Engineer: The target is a flavodoxin-like domain-containing protein from Bacillota: MIGIVYSSKTGNTQSLANSLNFMESKYCVSVEDAKDLEPVDLLCIGFWCDKGDCDDQMKQYLSTLRNQNVFLFGTAGFGKSKEYFEMILKNVQSHLDASNCVKGTWMCQGKMPLAIRAKFESNPEMLKNFDEALKHPNDKDVNSLIKSVNEVL

The starting design is a 92-residue minibinder: SARERTIERYRRLKEEKGLSGFEAFLVARALYIASRRLRRRRRAFPGVPPIEIAGIVVSDEDADDPEFDAIHDAFEAGRFDEALRLLDEYLA

A model of the two together, with the target as the first chain:
């Protein structure tokens, strides 16, 4: 049985968490509601990339976990490289006490609000990133995430 | 210096890993953020060692980079054109 706790700003991470919830999870809750949760064999924790890390509320939640098998999944609006995602995932993992075991990690791009596209028009690389990210999360991402979680169950 | 290490890391990401300038900047910024966090931890626990992330050794000394901090602050504020101009100056 898995549990799912997520933090989401614009819905990208929430949509991934909802898709995971079809795996017969014990619970799927937002991090602000993550209190007195039942024990689970694998806790799937979803974050959105905030300044190369997770958000402050998620940092605080991660710091409370002890002796838990964890799967980390996340979304990022900027970037898509393995190098960048690996850096983000390492930063997020650093908030976990050593008693926890990270069984796997996963990330994809996530769409940014359309309203901010104009801010990128003078930089072709950022504009390309914005337009590519609009396609994520998608069905291929969902299938990849589910496969990765199943591999560590 | 922190600046010299950051420029070398940036160059290697572009040349050896094939990252675009923007992708290499995102990695450099994530490393800078990690160095700032490490500095805060070492103030509380002086024995905390440098960390290795993706084969890159990050120390709290990397946080001592006021020029990169200015780039980071502009980027966080959504002043992307300013941040990238400052980055160009930083790399020059």
């Amino acid at each position: 049985m898995i549990g799912i706790v997520y933090s989401s700003k614009t819905g990208n991470t929430q949509s991934l968490a909802n898709s995971l919830n079809f795996m017969e999870s014990k619970y799927c809750v937002s991090v602000e509601d993550a209190k007195d949760l039942e024990p689970v064999d694998l806790l799937c924790i979803g974050f959105w990339c905030d300044k190369g890390d997770c958000d402050d509320q998620m940092k605080q939640y991660l710091s409370t976990l002890r002796n838990q098998n964890v799967f980390l999944f996340g979304t990022a609006g900027f970037g898509k490289s393995k190098e960048y995602f690996e850096m983000i995932l390492k930063n997020v993992q650093s908030h976990l006490d050593a008693s926890n075991c990270v069984k796997g990690t996963w990330m994809c791009q996530g769409k940014m609000p359309l309203a901010i596209r104009a801010k990128f028009e003078s930089n072709p690389e950022m504009l390309k990133n914005f337009d590519e990210a609009l396609k994520h999360p998608n069905d291929k991402d969902v299938n990849s995430l589910i496969k990765s979680v199943n591999e560590v169950l | 210096s922190a600046r010299e290490r950051t420029i070398e890391r940036y160059r290697r990401l572009k040349e050896e890993k094939g990252l675009s300038g923007f992708e290499a900047f995102l990695v450099a910024r994530a490393l800078y953020i990690a160095s700032r966090r490490l500095r805060r931890r070492r103030r509380a626990f002086p024995g905390v060692p440098p960390i290795e992330i993706a084969g890159i050794v990050v120390s709290d000394e990397d946080a001592d980079d006021p020029e990169f901090d200015a780039i980071h602050d502009a980027f966080e504020a959504g002043r992307f054109d300013e941040a990238l101009r400052l980055l160009d100056e930083y790399l020059a």

How does it sit?

Analyst: Every structure and outcome here is computed, and none is measured. The binder's helix 2 lies along the target, with F22, L26, V27, A30 and L31 covering target F78, Y84, M87 and M126, while binder E23 hydrogen-bonds to the target's K80 and S81. From helices 3 and 4, binder F75 and F80 also meet target F78 and M126. Elsewhere, helix 1 rests against target E83, and strand 1 against M87 and K90.

Engineer: Should the binder edits A34E and F75R go into affinity maturation?

Analyst: No; they are predicted to undermine binding badly. Position 34, in helix 2, only grazes target N91 either way. In helix 3, F75 covers target F78 and M126, whereas arginine just brushes F78, and binder F80 loses target K119. A charge probably suits that greasy patch poorly, though A34E may contribute.

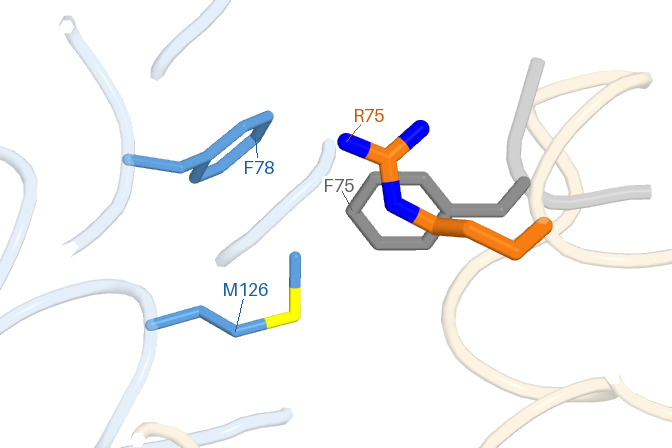
F75R beside target F78 and M126, with the old side chain gray, the new one orange and target residues blue. Throughout, dashed lines are the polar contacts of just the one model drawn; the text follows the consensus of the predictions, so the two can differ.

Engineer: Does binding get better or worse with L19M and R29Q?

Analyst: Worse, the predictions say. Loop position 19 keeps target E83, while glutamine in helix 2 gives up R29's faint contacts with target K51, G52 and Y84. Binder V27, A30 and I53 each lose a contact too, suggesting a looser fit that I can't assign to either edit.

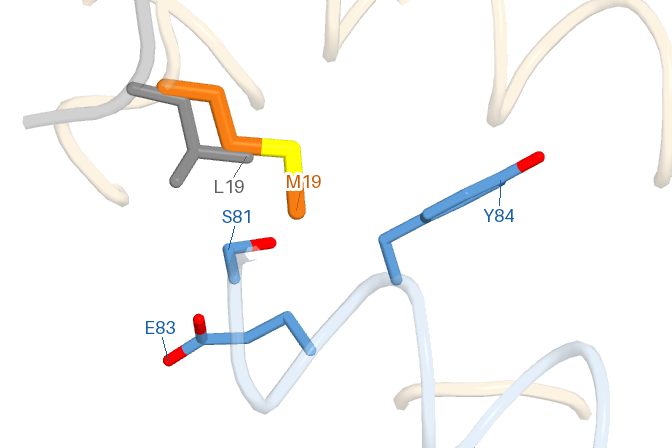
L19M near target S81, E83 and Y84.

Engineer: Does the F22Y, F80Y mutant bind more tightly than the parent sequence?

Analyst: No, predicted binding is essentially unchanged, so the parent stays. Y80 keeps all of F80's partners. Y22 still lies against target F78, E125 and M126, losing N129 and trading a backbone hydrogen bond with E125 for one to F78's backbone. Keeping the aromatic rings apparently preserves the packing.

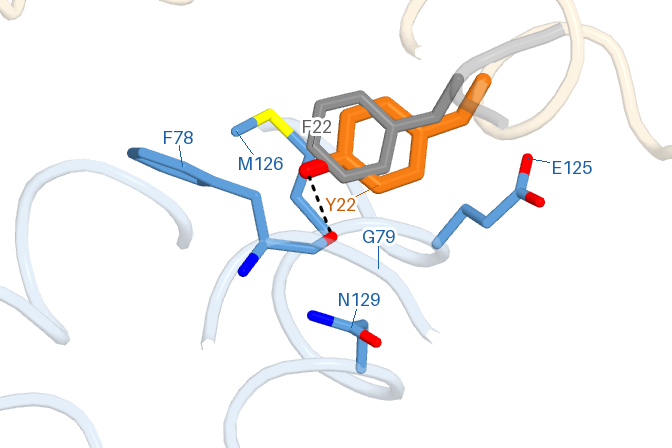
F22Y among target F78, G79, E125, M126 and N129.

Engineer: Do K17F and E76K make a weaker binder?

Analyst: Yes, a much weaker one is predicted. In the parent, K17 in helix 1 rests on target E83, and E76 in helix 3 on target K51. The mutant has no reliable placement, so its contacts are unknown. Removing one favorable charge pairing and making the other repulsive could explain that.

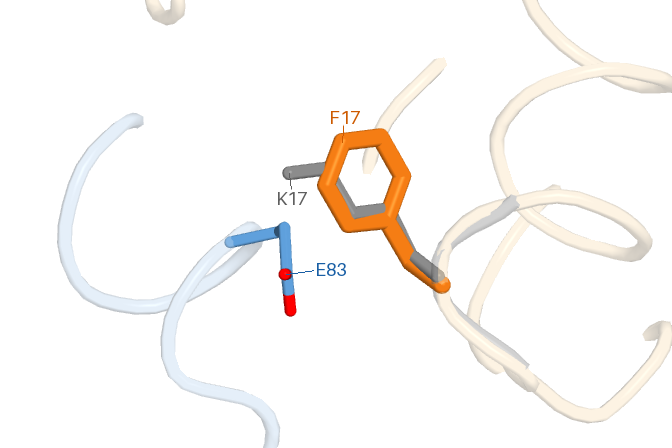
K17F laid onto the earlier design's pose, beside target E83.

Engineer: How would binding shift with A34L and I53V?

Analyst: It is expected to strengthen, and this mutant becomes the parent sequence. Leucine still only grazes target N91, and the smaller valine in strand 1 keeps target M87 and K90. Binder A54 picks up target E83 as L19 releases it. Such modest changes don't explain the gain or show which edit supplies it.

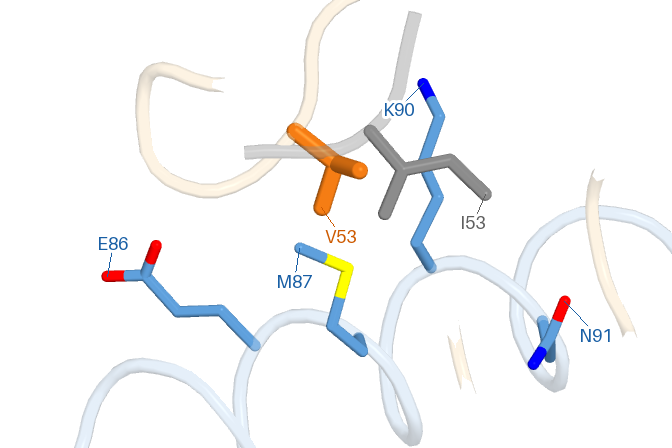
I53V beside target E86, M87, K90 and N91.

Engineer: Do L26V and V27I raise, lower or preserve binding?

Analyst: They lower predicted binding. In helix 2, the shorter V26 keeps target Y84 but no longer reaches F78, while I27 keeps Y84 and M87 but loses E83. Binder L13 and K17 also leave E83. Both replacements are hydrophobic, so shape probably matters here.

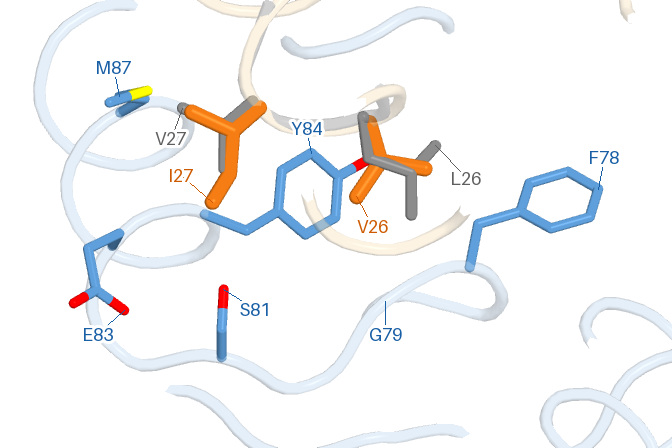
L26V and V27I facing target F78, E83, Y84 and M87.

Engineer: Should E23L and R29K be carried forward?

Analyst: No; they seem to damage predicted binding severely, and no dependable pose emerges. Binder E23 normally lies against target G79 and hydrogen-bonds to the K80 and S81 backbone and the S81 side chain. Leucine's side chain can't make those bonds. That makes it the likelier cause, since R29 only skims target K51 and Y84, but neither edit is tested alone.

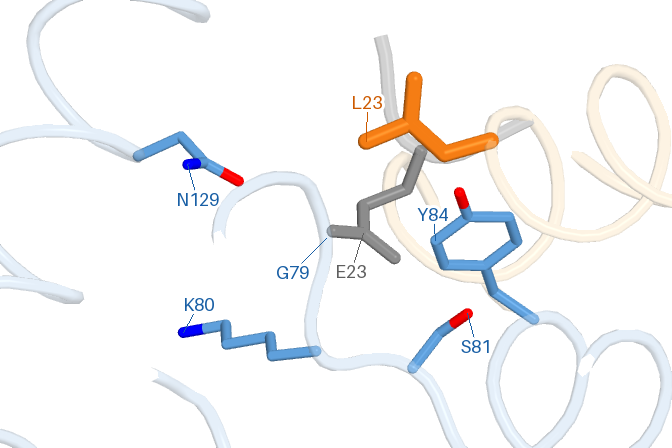
E23L laid onto the earlier design's pose, near target G79, K80 and S81.

Engineer: Is binding better or worse with I51E and A54I?

Analyst: Far worse, most likely, and the modelled binder docks differently. Position 51, in strand 1, moves from the edge of target K90 to graze F78, M126 and N129. Loop position 54 leaves target E83 and E86 for F78, F120 and M126. These new contacts reflect the changed pose and don't reveal what causes it.

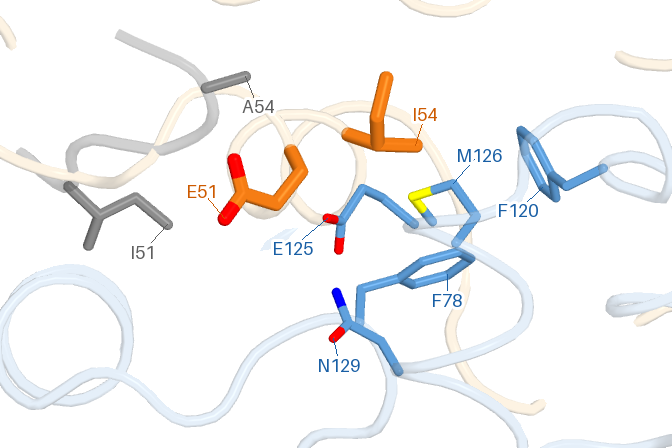
A54I and I51E near target F78, F120 and M126, with the old binder laid onto the new pose.

Engineer: Does the D81S, L84F mutant bind more tightly than the parent sequence?

Analyst: No, computed binding is about the same, and neither edit is kept. Both sit in helix 4. Serine preserves aspartate's hydrogen bond to target S122, suggesting that the charge is dispensable. Phenylalanine retains leucine's contact with target M126, though not N123.

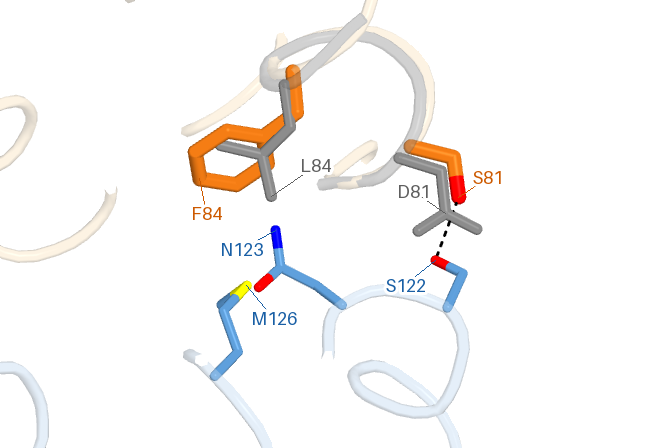
D81S and L84F beside target S122, N123 and M126.

Engineer: Would F80K and L84H weaken the binder?

Analyst: Yes, it is modelled as weaker. Lysine keeps target F78 and M126 but loses the ring's contacts with K119 and F120. Histidine keeps M126 and hydrogen-bonds to target N123, apparently without compensating. Binder L13 and K17 also leave target E83. More polar side chains probably cover this largely hydrophobic patch less well.

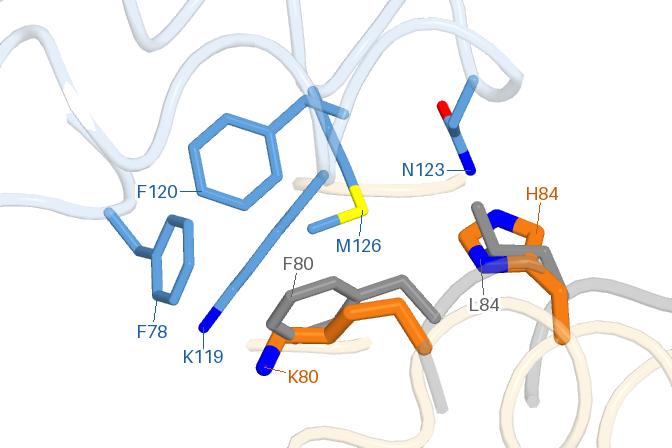
F80K and L84H among target F78, K119, F120, N123 and M126.

Engineer: How would binding respond to R37F and F80M?

Analyst: It is predicted to weaken sharply. In the parent, R37 in helix 2 forms a salt bridge with target D53 and hydrogen bonds with N91 and S94; phenylalanine merely rests on S94. Methionine keeps F80's hydrophobic partners but loses target K119, and binder F75 slips off target M126. Both the lost polar bonds and the missing ring may matter.

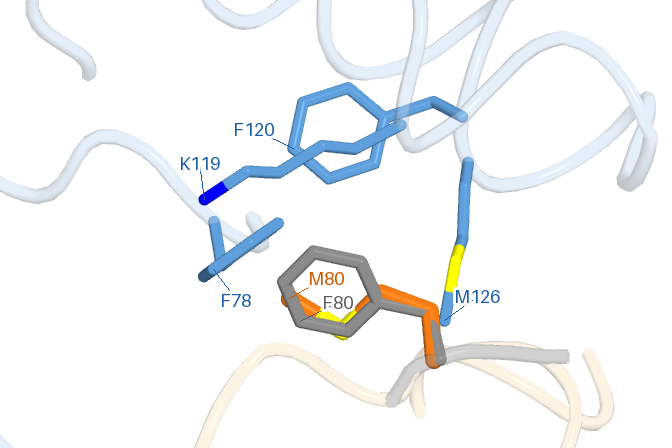
F80M beside target F78, K119, F120 and M126.

Engineer: Do L19I and F22V raise, lower or preserve binding?

Analyst: They lower it in the predictions. Position 19 exchanges target S81 for a slight touch on E83. Valine keeps target E125 and M126 but loses F78, N129 and the backbone hydrogen bond. Binder F80 loses M126 too, and new hydrogen bonds elsewhere don't rescue the mutant. Since tyrosine is tolerated at 22, the ring's reach may be what counts.

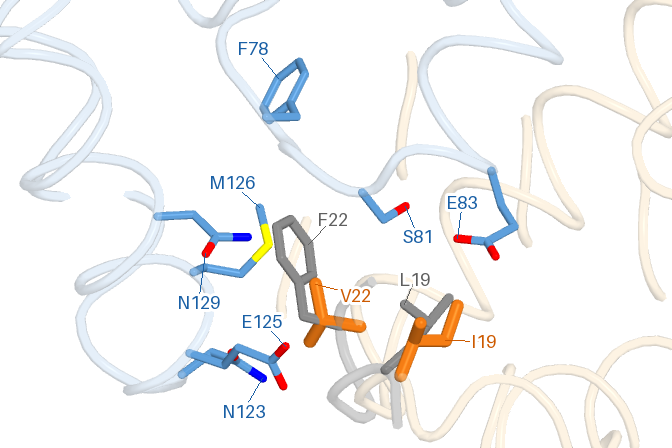
F22V and L19I near target F78, S81, E83, E125 and M126.

Engineer: Should R40E and F45D go into affinity maturation?

Analyst: Yes; they are predicted to boost binding, and both join the parent sequence. Neither position 40 in helix 2 nor loop position 45 makes lasting contact with the target, before or after, so contacts offer no explanation. Added negative charge might ease repulsion within the binder's arginine-rich stretch, but that is conjecture.

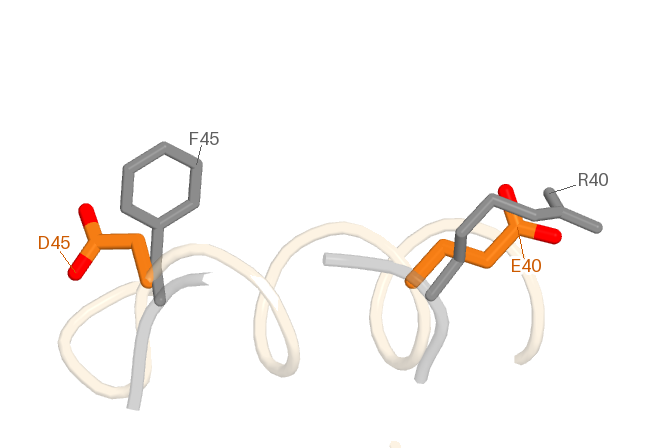
R40E and F45D, with no target residue close enough to draw.

Engineer: Does binding get better or worse with L19H and A54F?

Analyst: Most likely neither, as modelled, so the parent stands. Histidine keeps target S81 and adds a hydrogen bond to E83. Phenylalanine extends position 54's contact from target E83 to K82 and E86, and binder K17 now forms a salt bridge with E83. Extra contacts along this polar edge bring no evident gain.

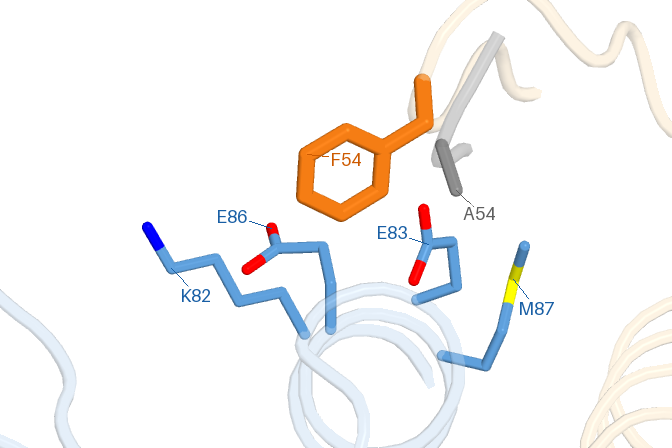
A54F against target K82, E83, E86 and M87.

Engineer: Does the E23N, E76D mutant bind more tightly than the parent sequence?

Analyst: No; predicted binding is weaker. Asparagine only brushes target G79 and K80, losing glutamate's hydrogen bonds to K80 and S81, while D76 still meets target K51. Together with the E23L mutant, this suggests that position 23 needs glutamate's reach and carboxylate, although shortening E76 could also cost something.

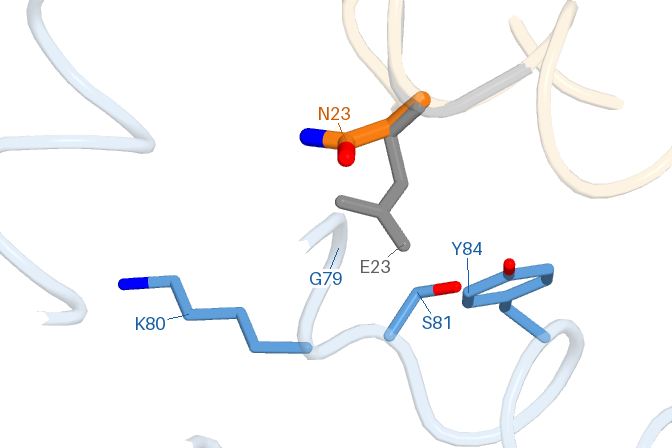
E23N near target G79, K80, S81 and Y84.

Engineer: Do A28L and R41L make a weaker binder?

Analyst: Not weaker; stronger, in fact, by prediction, and both are kept. Within helix 2, position 28 stays clear of the target, while 41 goes from no steady contact to grazing target S94. Binder A30 and L34 gain backbone hydrogen bonds with target N91, and V27 loses M87. The helix may seat differently, which would make the benefit indirect.

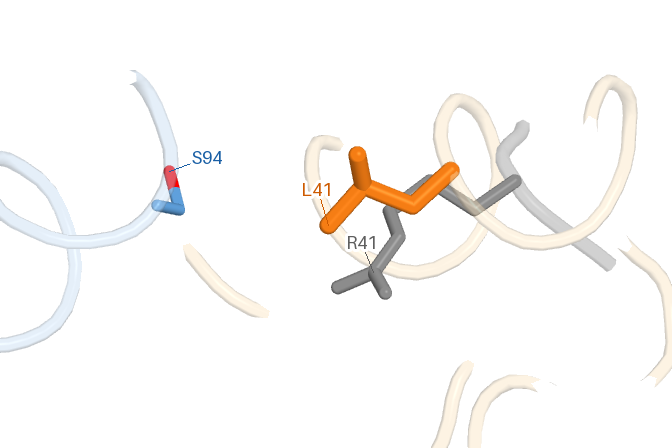
R41L beside target S94.

Engineer: Which design comes out best overall?

Analyst: That mutant, which carries A28L, A34L, R40E, R41L, F45D and I53V. It has a confidently modelled interface and is predicted to bind far better than the starting design.

Its sequence is: SARERTIERYRRLKEEKGLSGFEAFLVLRALYILSRRLRELRRADPGVPPIEVAGIVVSDEDADDPEFDAIHDAFEAGRFDEALRLLDEYLA

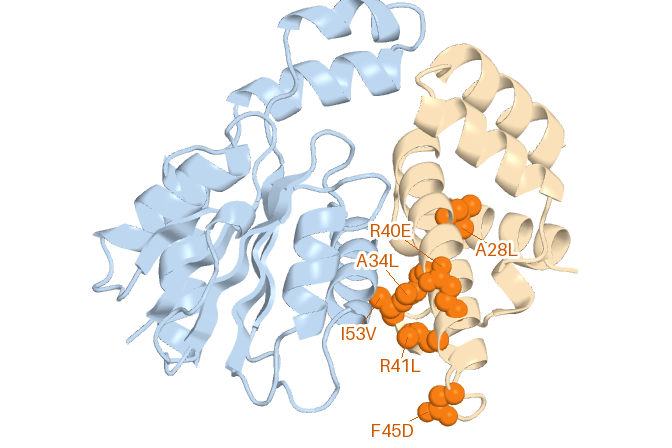
The whole final complex, with the target pale blue, the binder pale orange and side chains that differ from the start as orange spheres.

Engineer: What does this target want from a binder?

Analyst: The predictions favor aromatic rings at binder positions 22, 75 and 80, around target F78, F120 and M126, with tyrosine tolerated at 22 and 80. They favor leucine at 26 and valine at 27 against target Y84, with A30, L31 and V53 covering target M87. The preferred polar anchors are glutamate at 23 for the target's K80 and S81, and arginine at 37, which ends up hydrogen-bonding to target S94 and H95. Binder K17 and E76 are best left facing their opposite charges.

The gains come from edits at the margins or away from the interface, always in pairs, so individual credit stays uncertain. The predictions argue against putting charge into the aromatic cluster, shrinking the side chains that reach target F78, or removing the hydrogen bonds made by binder E23 and R37.